Engineer: The target is a ModE family transcriptional regulator from Thiomicrospira, possibly just one domain: MNLQQKLPGEVLSDSIRGRVWLMAPNGESYFGKGRILLLERIAECGSISQAAKSMNMSYKKAWRLVDEMNQAAAEPLVVSEAGGRQGGGTRITPAAERVIAQYHQLHAALLAFCAEQERILARQDTADGSSE

The starting binder is a nanobody: EVQLVESGGGLVQAGGSLRLSCAASGFTISGKDAYWYRQAPGKEREWVAAIYLLGSTLYADSVKGRFTISRDNSKNTVYLQMNSLKPEDTAVYYCNVEKYLGIDEYEEYWGQGTQVTVSS

Folding the sequences together gives this model.
Amino acid sequence: MNLQQKLPGEVLSDSIRGRVWLMAPNGESYFGKGRILLLERIAECGSISQAAKSMNMSYKKAWRLVDEMNQAAAEPLVVSEAGGRQGGGTRITPAAERVIAQYHQLHAALLAFCAEQERILARQDTADGSSE
Amino acid sequence: EVQLVESGGGLVQAGGSLRLSCAASGFTISGKDAYWYRQAPGKEREWVAAIYLLGSTLYADSVKGRFTISRDNSKNTVYLQMNSLKPEDTAVYYCNVEKYLGIDEYEEYWGQGTQVTVSS
């Protein structure tokens, strides 16, 4: 296991890093941390445009990602609401709230798993070093 | 220039409490996920707590029920309230924030850490 990054002040360590995605049933789309963050920013801002700006992302790219997520999910994750005189707003749905929560649980489990594997590898390195 | 600076560590007796702060400068913590990690002498770094953009929180099993992560966007600061401290909580505590630059790129920011020592 070889990590390319370390905490400030640490010796290059045995730290394990990982990323996790949720795949759509069709296998062509995924939800990674970046897309989950986009959903959260849409919920906070009420606007795809403002969410995109907050992520240094073009509006066109943000809209494409929202469309992809809505097509991949069993239920729409992001919906527009008709507005009267000022136009409509954008919100996330209860389905999106569930996906966000599921991803956070999975991500926290990954963080815990990486810590456990670092402990296991540290014990193996100690045993191997004594036999060499 | 981007910095995270942890503070509030110190020596405390078992059963006591401490509140750690992580002040950000050069960027805003609003709209980002934030984390606390810790590293005891001679051991690997471990994740302690997470706070997500919309305010949900998750904790490692070893600290659940005793520690609370929070943030104050107006002060650009993340906190870790540590109650019922045990000698096993002795470690350097690190604040971590991820800033996504679009969907697939991100930067990690780490503080230099603050020492927490829990005496029995």

Where does it sit, numbering each chain sequentially?

Analyst: Mainly on the target's helices, around K33 to E44 and H104 to A122, and on loop residues such as R17 and N56. All the structures and binding outcomes here are computed predictions, not measurements.

Engineer: What does D33I/L101K do? In CDR1, D33 forms a salt bridge with target K33 but lies near the like charge of target E40. In CDR3, L101 grazes target M55.

Analyst: It is predicted to be severely damaging, leaving no reliable pose. Losing the salt bridge may outweigh any relief from repulsion, though L101K could also contribute.

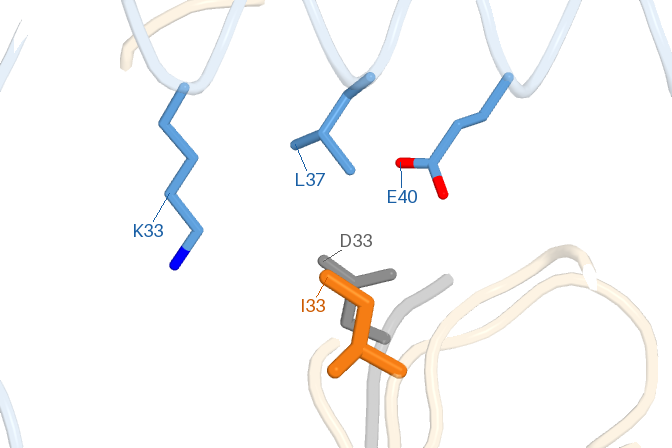
D33I near target K33, L37 and E40, with the old side chain gray, the new one orange and target residues blue. Dashes in these pictures mark polar contacts in a single prediction; the text counts only contacts that most of the models share.

Engineer: And Y52L? This CDR2 tyrosine rests on target H104 and hydrogen-bonds to H107.

Analyst: It is inferior by the score, with no dependable placement. Leucine lacks both ring and hydroxyl, which probably suit those histidines.

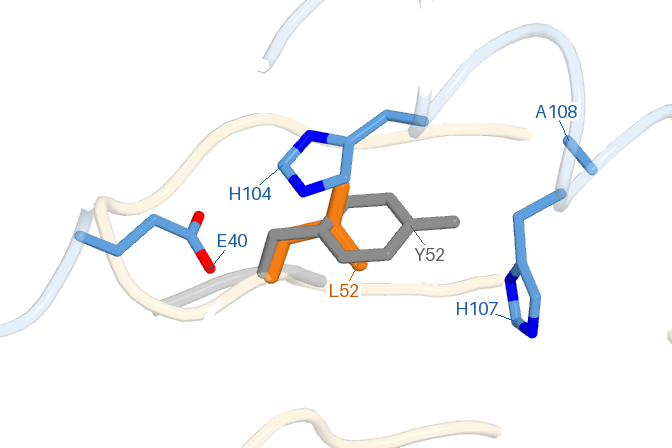
Y52L overlaid on the parent's pose, near target H104 and H107.

Engineer: What about Y100K/Y106H in CDR3? Y100 lies against target K33 and L37, while Y106 brushes target R17.

Analyst: The modelled interface deteriorates sharply and the pose becomes uncertain. Putting lysine beside the target's K33 may be unfavorable, but neither mutation is tested alone.

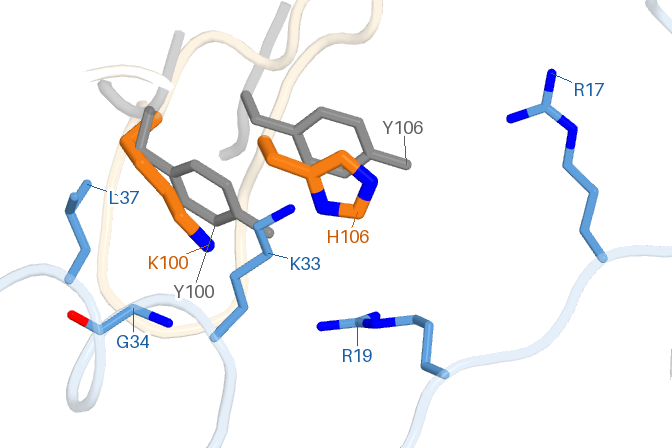
Y100K/Y106H with target R17, R19, K33 and L37.

Engineer: How does Y35N/Y52P fare? Y35 in CDR1 hydrogen-bonds to target K33 and contacts H107 and L111. Y52 meets the target's histidines.

Analyst: It is far inferior by the score, without a credible pose. Both rings disappear, and proline may also distort CDR2.

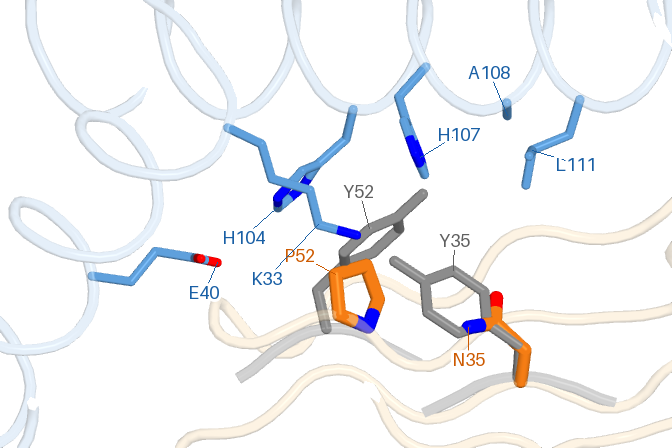
Y35N/Y52P overlaid on the parent's pose, near target K33, H104, H107 and L111.

Engineer: And L54W/Y100P? L54 in CDR2 leans on target E40, and Y100 covers target K33 and L37.

Analyst: The pair is predicted to be very damaging, and no clear pose emerges. Tryptophan might crowd the helix, or proline might bend CDR3 while removing the ring.

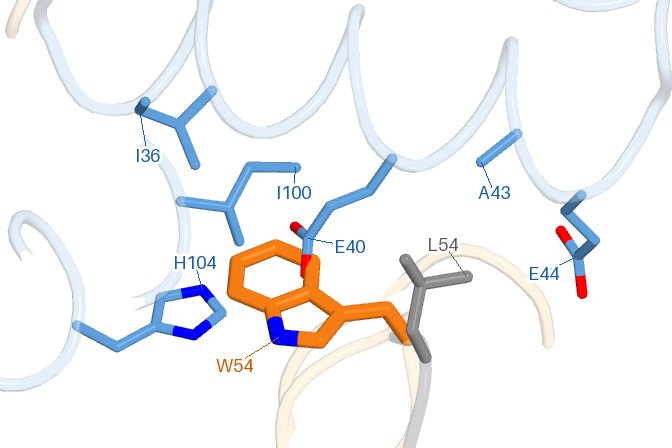
L54W overlaid on the parent's pose, near target E40, A43 and E44.

Engineer: What of G31K/K32N in CDR1? G31's backbone hydrogen-bonds to target R41, and K32 has no consistent partner.

Analyst: The modelled interface improves, and this becomes the parent. K31 keeps the backbone bond and adds packing and a salt bridge with target E44, while N32 hydrogen-bonds to target R41. The pair seems to complement these charged residues, though the credit cannot be divided.

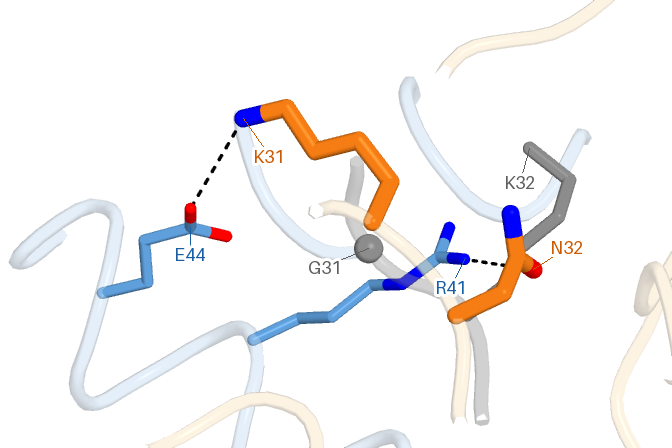
G31K/K32N with target R41 and E44.

Engineer: How about S30N/L53T? S30 in CDR1 skims target E44, and L53 in CDR2 nestles against target E40, R41 and E44.

Analyst: The design is far inferior by the score and has no trustworthy pose. Threonine may be too short to cover those side chains' carbon stems, although N30 could share the blame.

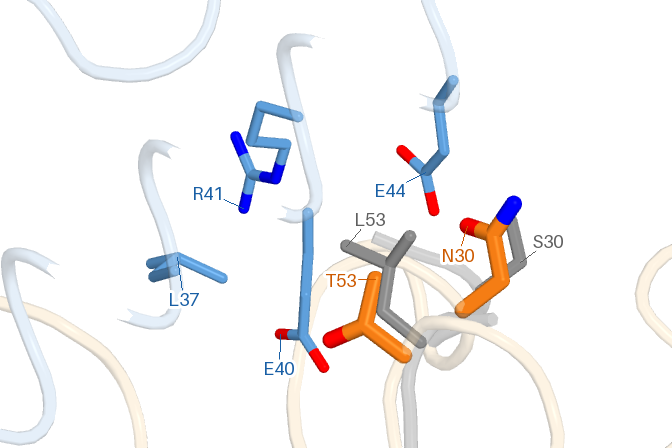
S30N/L53T with target L37, E40, R41 and E44.

Engineer: And Y106W? In this parent, Y106 lies on target R19.

Analyst: It is predicted to be tolerated, with no real gain, so the parent stays. The pose shifts: W106 also reaches target K33 and G34, while Y100 trades target K33 for M55. The larger ring seems mainly to redistribute contacts.

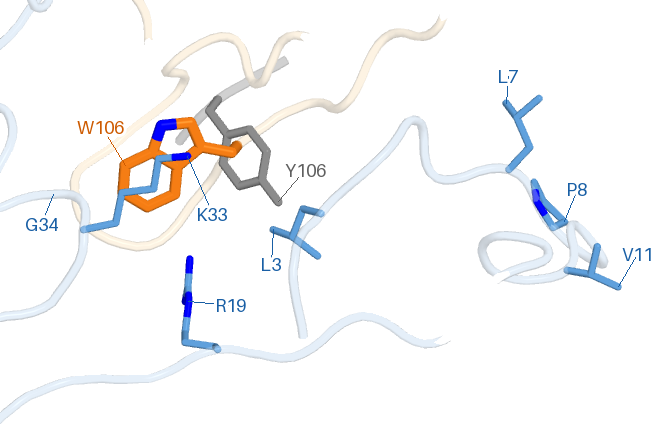
Y106W with target R19, K33 and G34.

Engineer: What happens with L101N? The leucine only glances off target M55 and N56.

Analyst: It is predicted to be advantageous and is carried forward. N101 hydrogen-bonds to target N56, so an amide probably suits this polar spot better than an underused hydrophobic group.

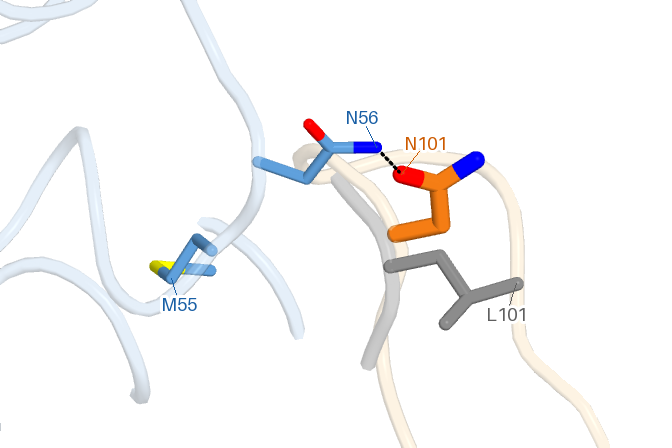
L101N with target M55 and N56.

Engineer: And S56V, in CDR2? The serine hardly reaches target H104.

Analyst: The score is essentially level, and the parent stands. Valine remains just as peripheral. Y52's hydrogen bond to target H107, which comes and goes between models, reappears without evident benefit.

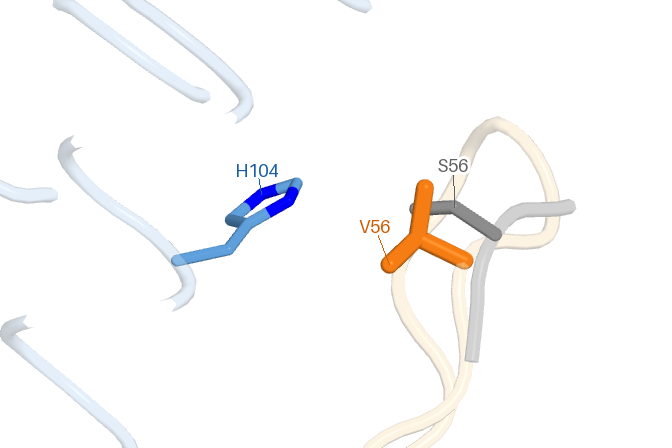
S56V beside target H104.

Engineer: What about L54A/Y106K? L54 now rests on target E40 and A43, and Y106 grazes target R19.

Analyst: The modelled interface deteriorates greatly. A54 scarcely reaches target E40, K106 approaches the positive target R17, and K31 stops packing against target E44. Lost packing and charge repulsion could both matter.

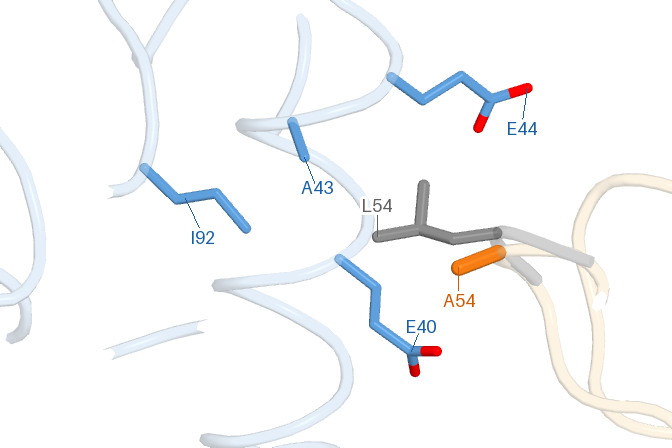
L54A with target E40, A43 and E44.

Engineer: And D104M, in CDR3? The aspartate lightly touches target R19 and Y30.

Analyst: It is inferior by the score. M104 only brushes target P8, and Y106 gains target L7 as Y35 loses target H107. Such marginal contacts at 104 don't clearly explain the decline.

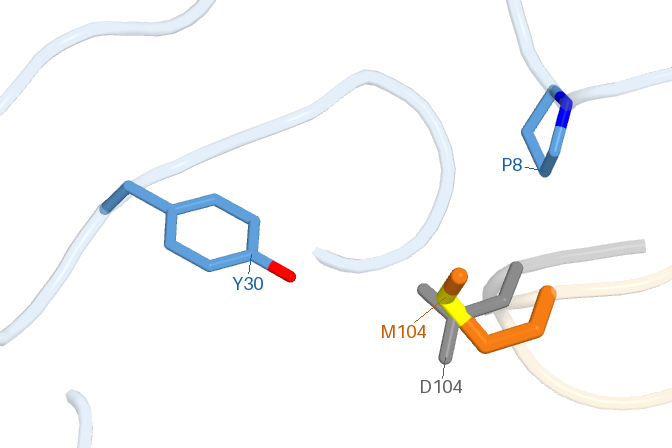
D104M with target P8 and Y30.

Engineer: How does Y52F/D104E do? Here Y52 rests on target H104, and D104 has those same faint contacts.

Analyst: The combination is predicted to be damaging. F52 still meets target H104, and E104 skims target Y30. The missing hydroxyl or the longer acid could be responsible, but the contacts hardly change.

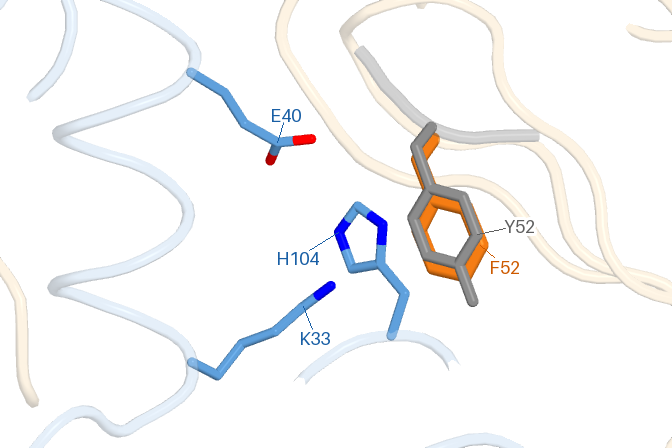
Y52F with target K33, E40 and H104.

Engineer: What of L58V, in CDR2? The leucine sits against target H104 and Q105.

Analyst: The score barely moves, so it is not kept. V58 contacts target A108 instead, framework W47 moves from target A108 to A112, and Y52 bonds to target H107, while K31 loses packing on target E44. These exchanges may cancel out.

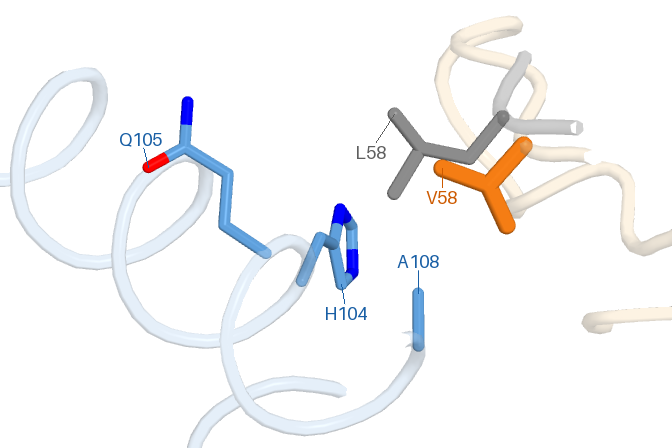
L58V with target H104, Q105 and A108.

Engineer: And S56A/L58K? S56 is at the edge of target H104, with L58 on H104 and Q105.

Analyst: This is superior by the score and becomes the parent. A56 stays peripheral, while K58 spans target H104 and A108, perhaps helped by its long carbon chain. W47 adds target A112 and Y52 bonds to target H107, but both contacts also appear in neutral designs. Neither mutation can be credited alone.

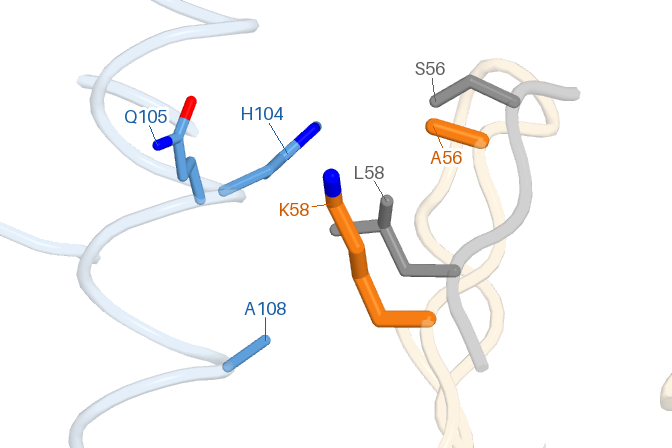
S56A/L58K with target H104, Q105 and A108.

Engineer: What does Y52Q do? Y52 now packs against target H104 and H107 and hydrogen-bonds to the latter.

Analyst: The modelled interface deteriorates markedly. Q52 keeps target H104 but loses H107, and the binder's E44 picks up target D14. A flexible amide apparently cannot replace the ring and its hydroxyl.

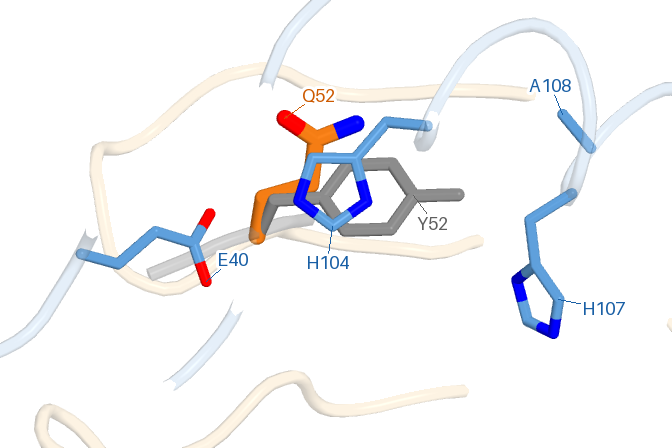
Y52Q with target H104, H107 and A108.

Engineer: And I103V, in CDR3? The isoleucine tucks against target G34, R35 and L65.

Analyst: It is predicted to be tolerated but no better, and the parent remains. Valine keeps the same partners, suggesting the extra carbon matters little.

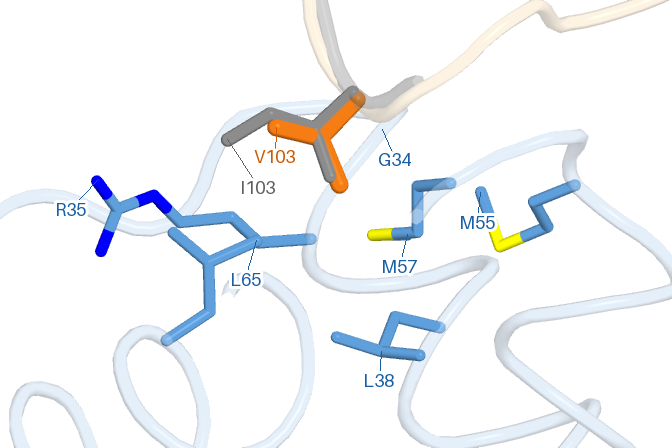
I103V with target G34, R35 and L65.

Engineer: Which design is best overall?

Analyst: The one carrying G31K/K32N/S56A/L58K/L101N, far superior to the start by the score and with a confidently modelled interface: EVQLVESGGGLVQAGGSLRLSCAASGFTISKNDAYWYRQAPGKEREWVAAIYLLGATKYADSVKGRFTISRDNSKNTVYLQMNSLKPEDTAVYYCNVEKYNGIDEYEEYWGQGTQVTVSS

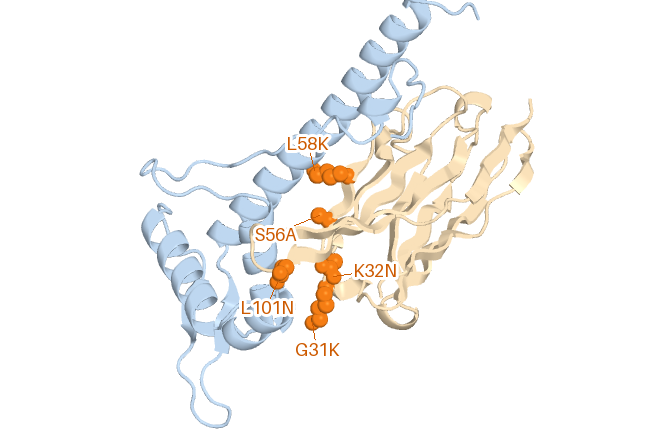
The final complex, with the target pale blue, the binder pale orange and side chains differing from the start as orange spheres.

Engineer: So what does this target want from a binder?

Analyst: The predictions favor aromatic and aliphatic packing along its helices, with well-matched polar partners. Binder Y52 has the clearest support, facing target H104 and H107, alongside Y35, W47 and a long side chain such as lysine at 58. Target K33 is met by the binder's acids D33 and E98 and its tyrosines Y35 and Y100. Leucines at binder 53 and 54 cover the helix around target E40, and either isoleucine or valine serves at 103.

At the edges, the predictions favor binder K31 with N32 against target E44 and R41, and N101 against target N56. They disfavor replacing binder Y52 or D104. They also caution against shrinking the binder's leucines at 53 and 54, removing its D33, Y35 or Y100, or placing lysine near target K33 or R17, though that evidence comes only from paired mutations.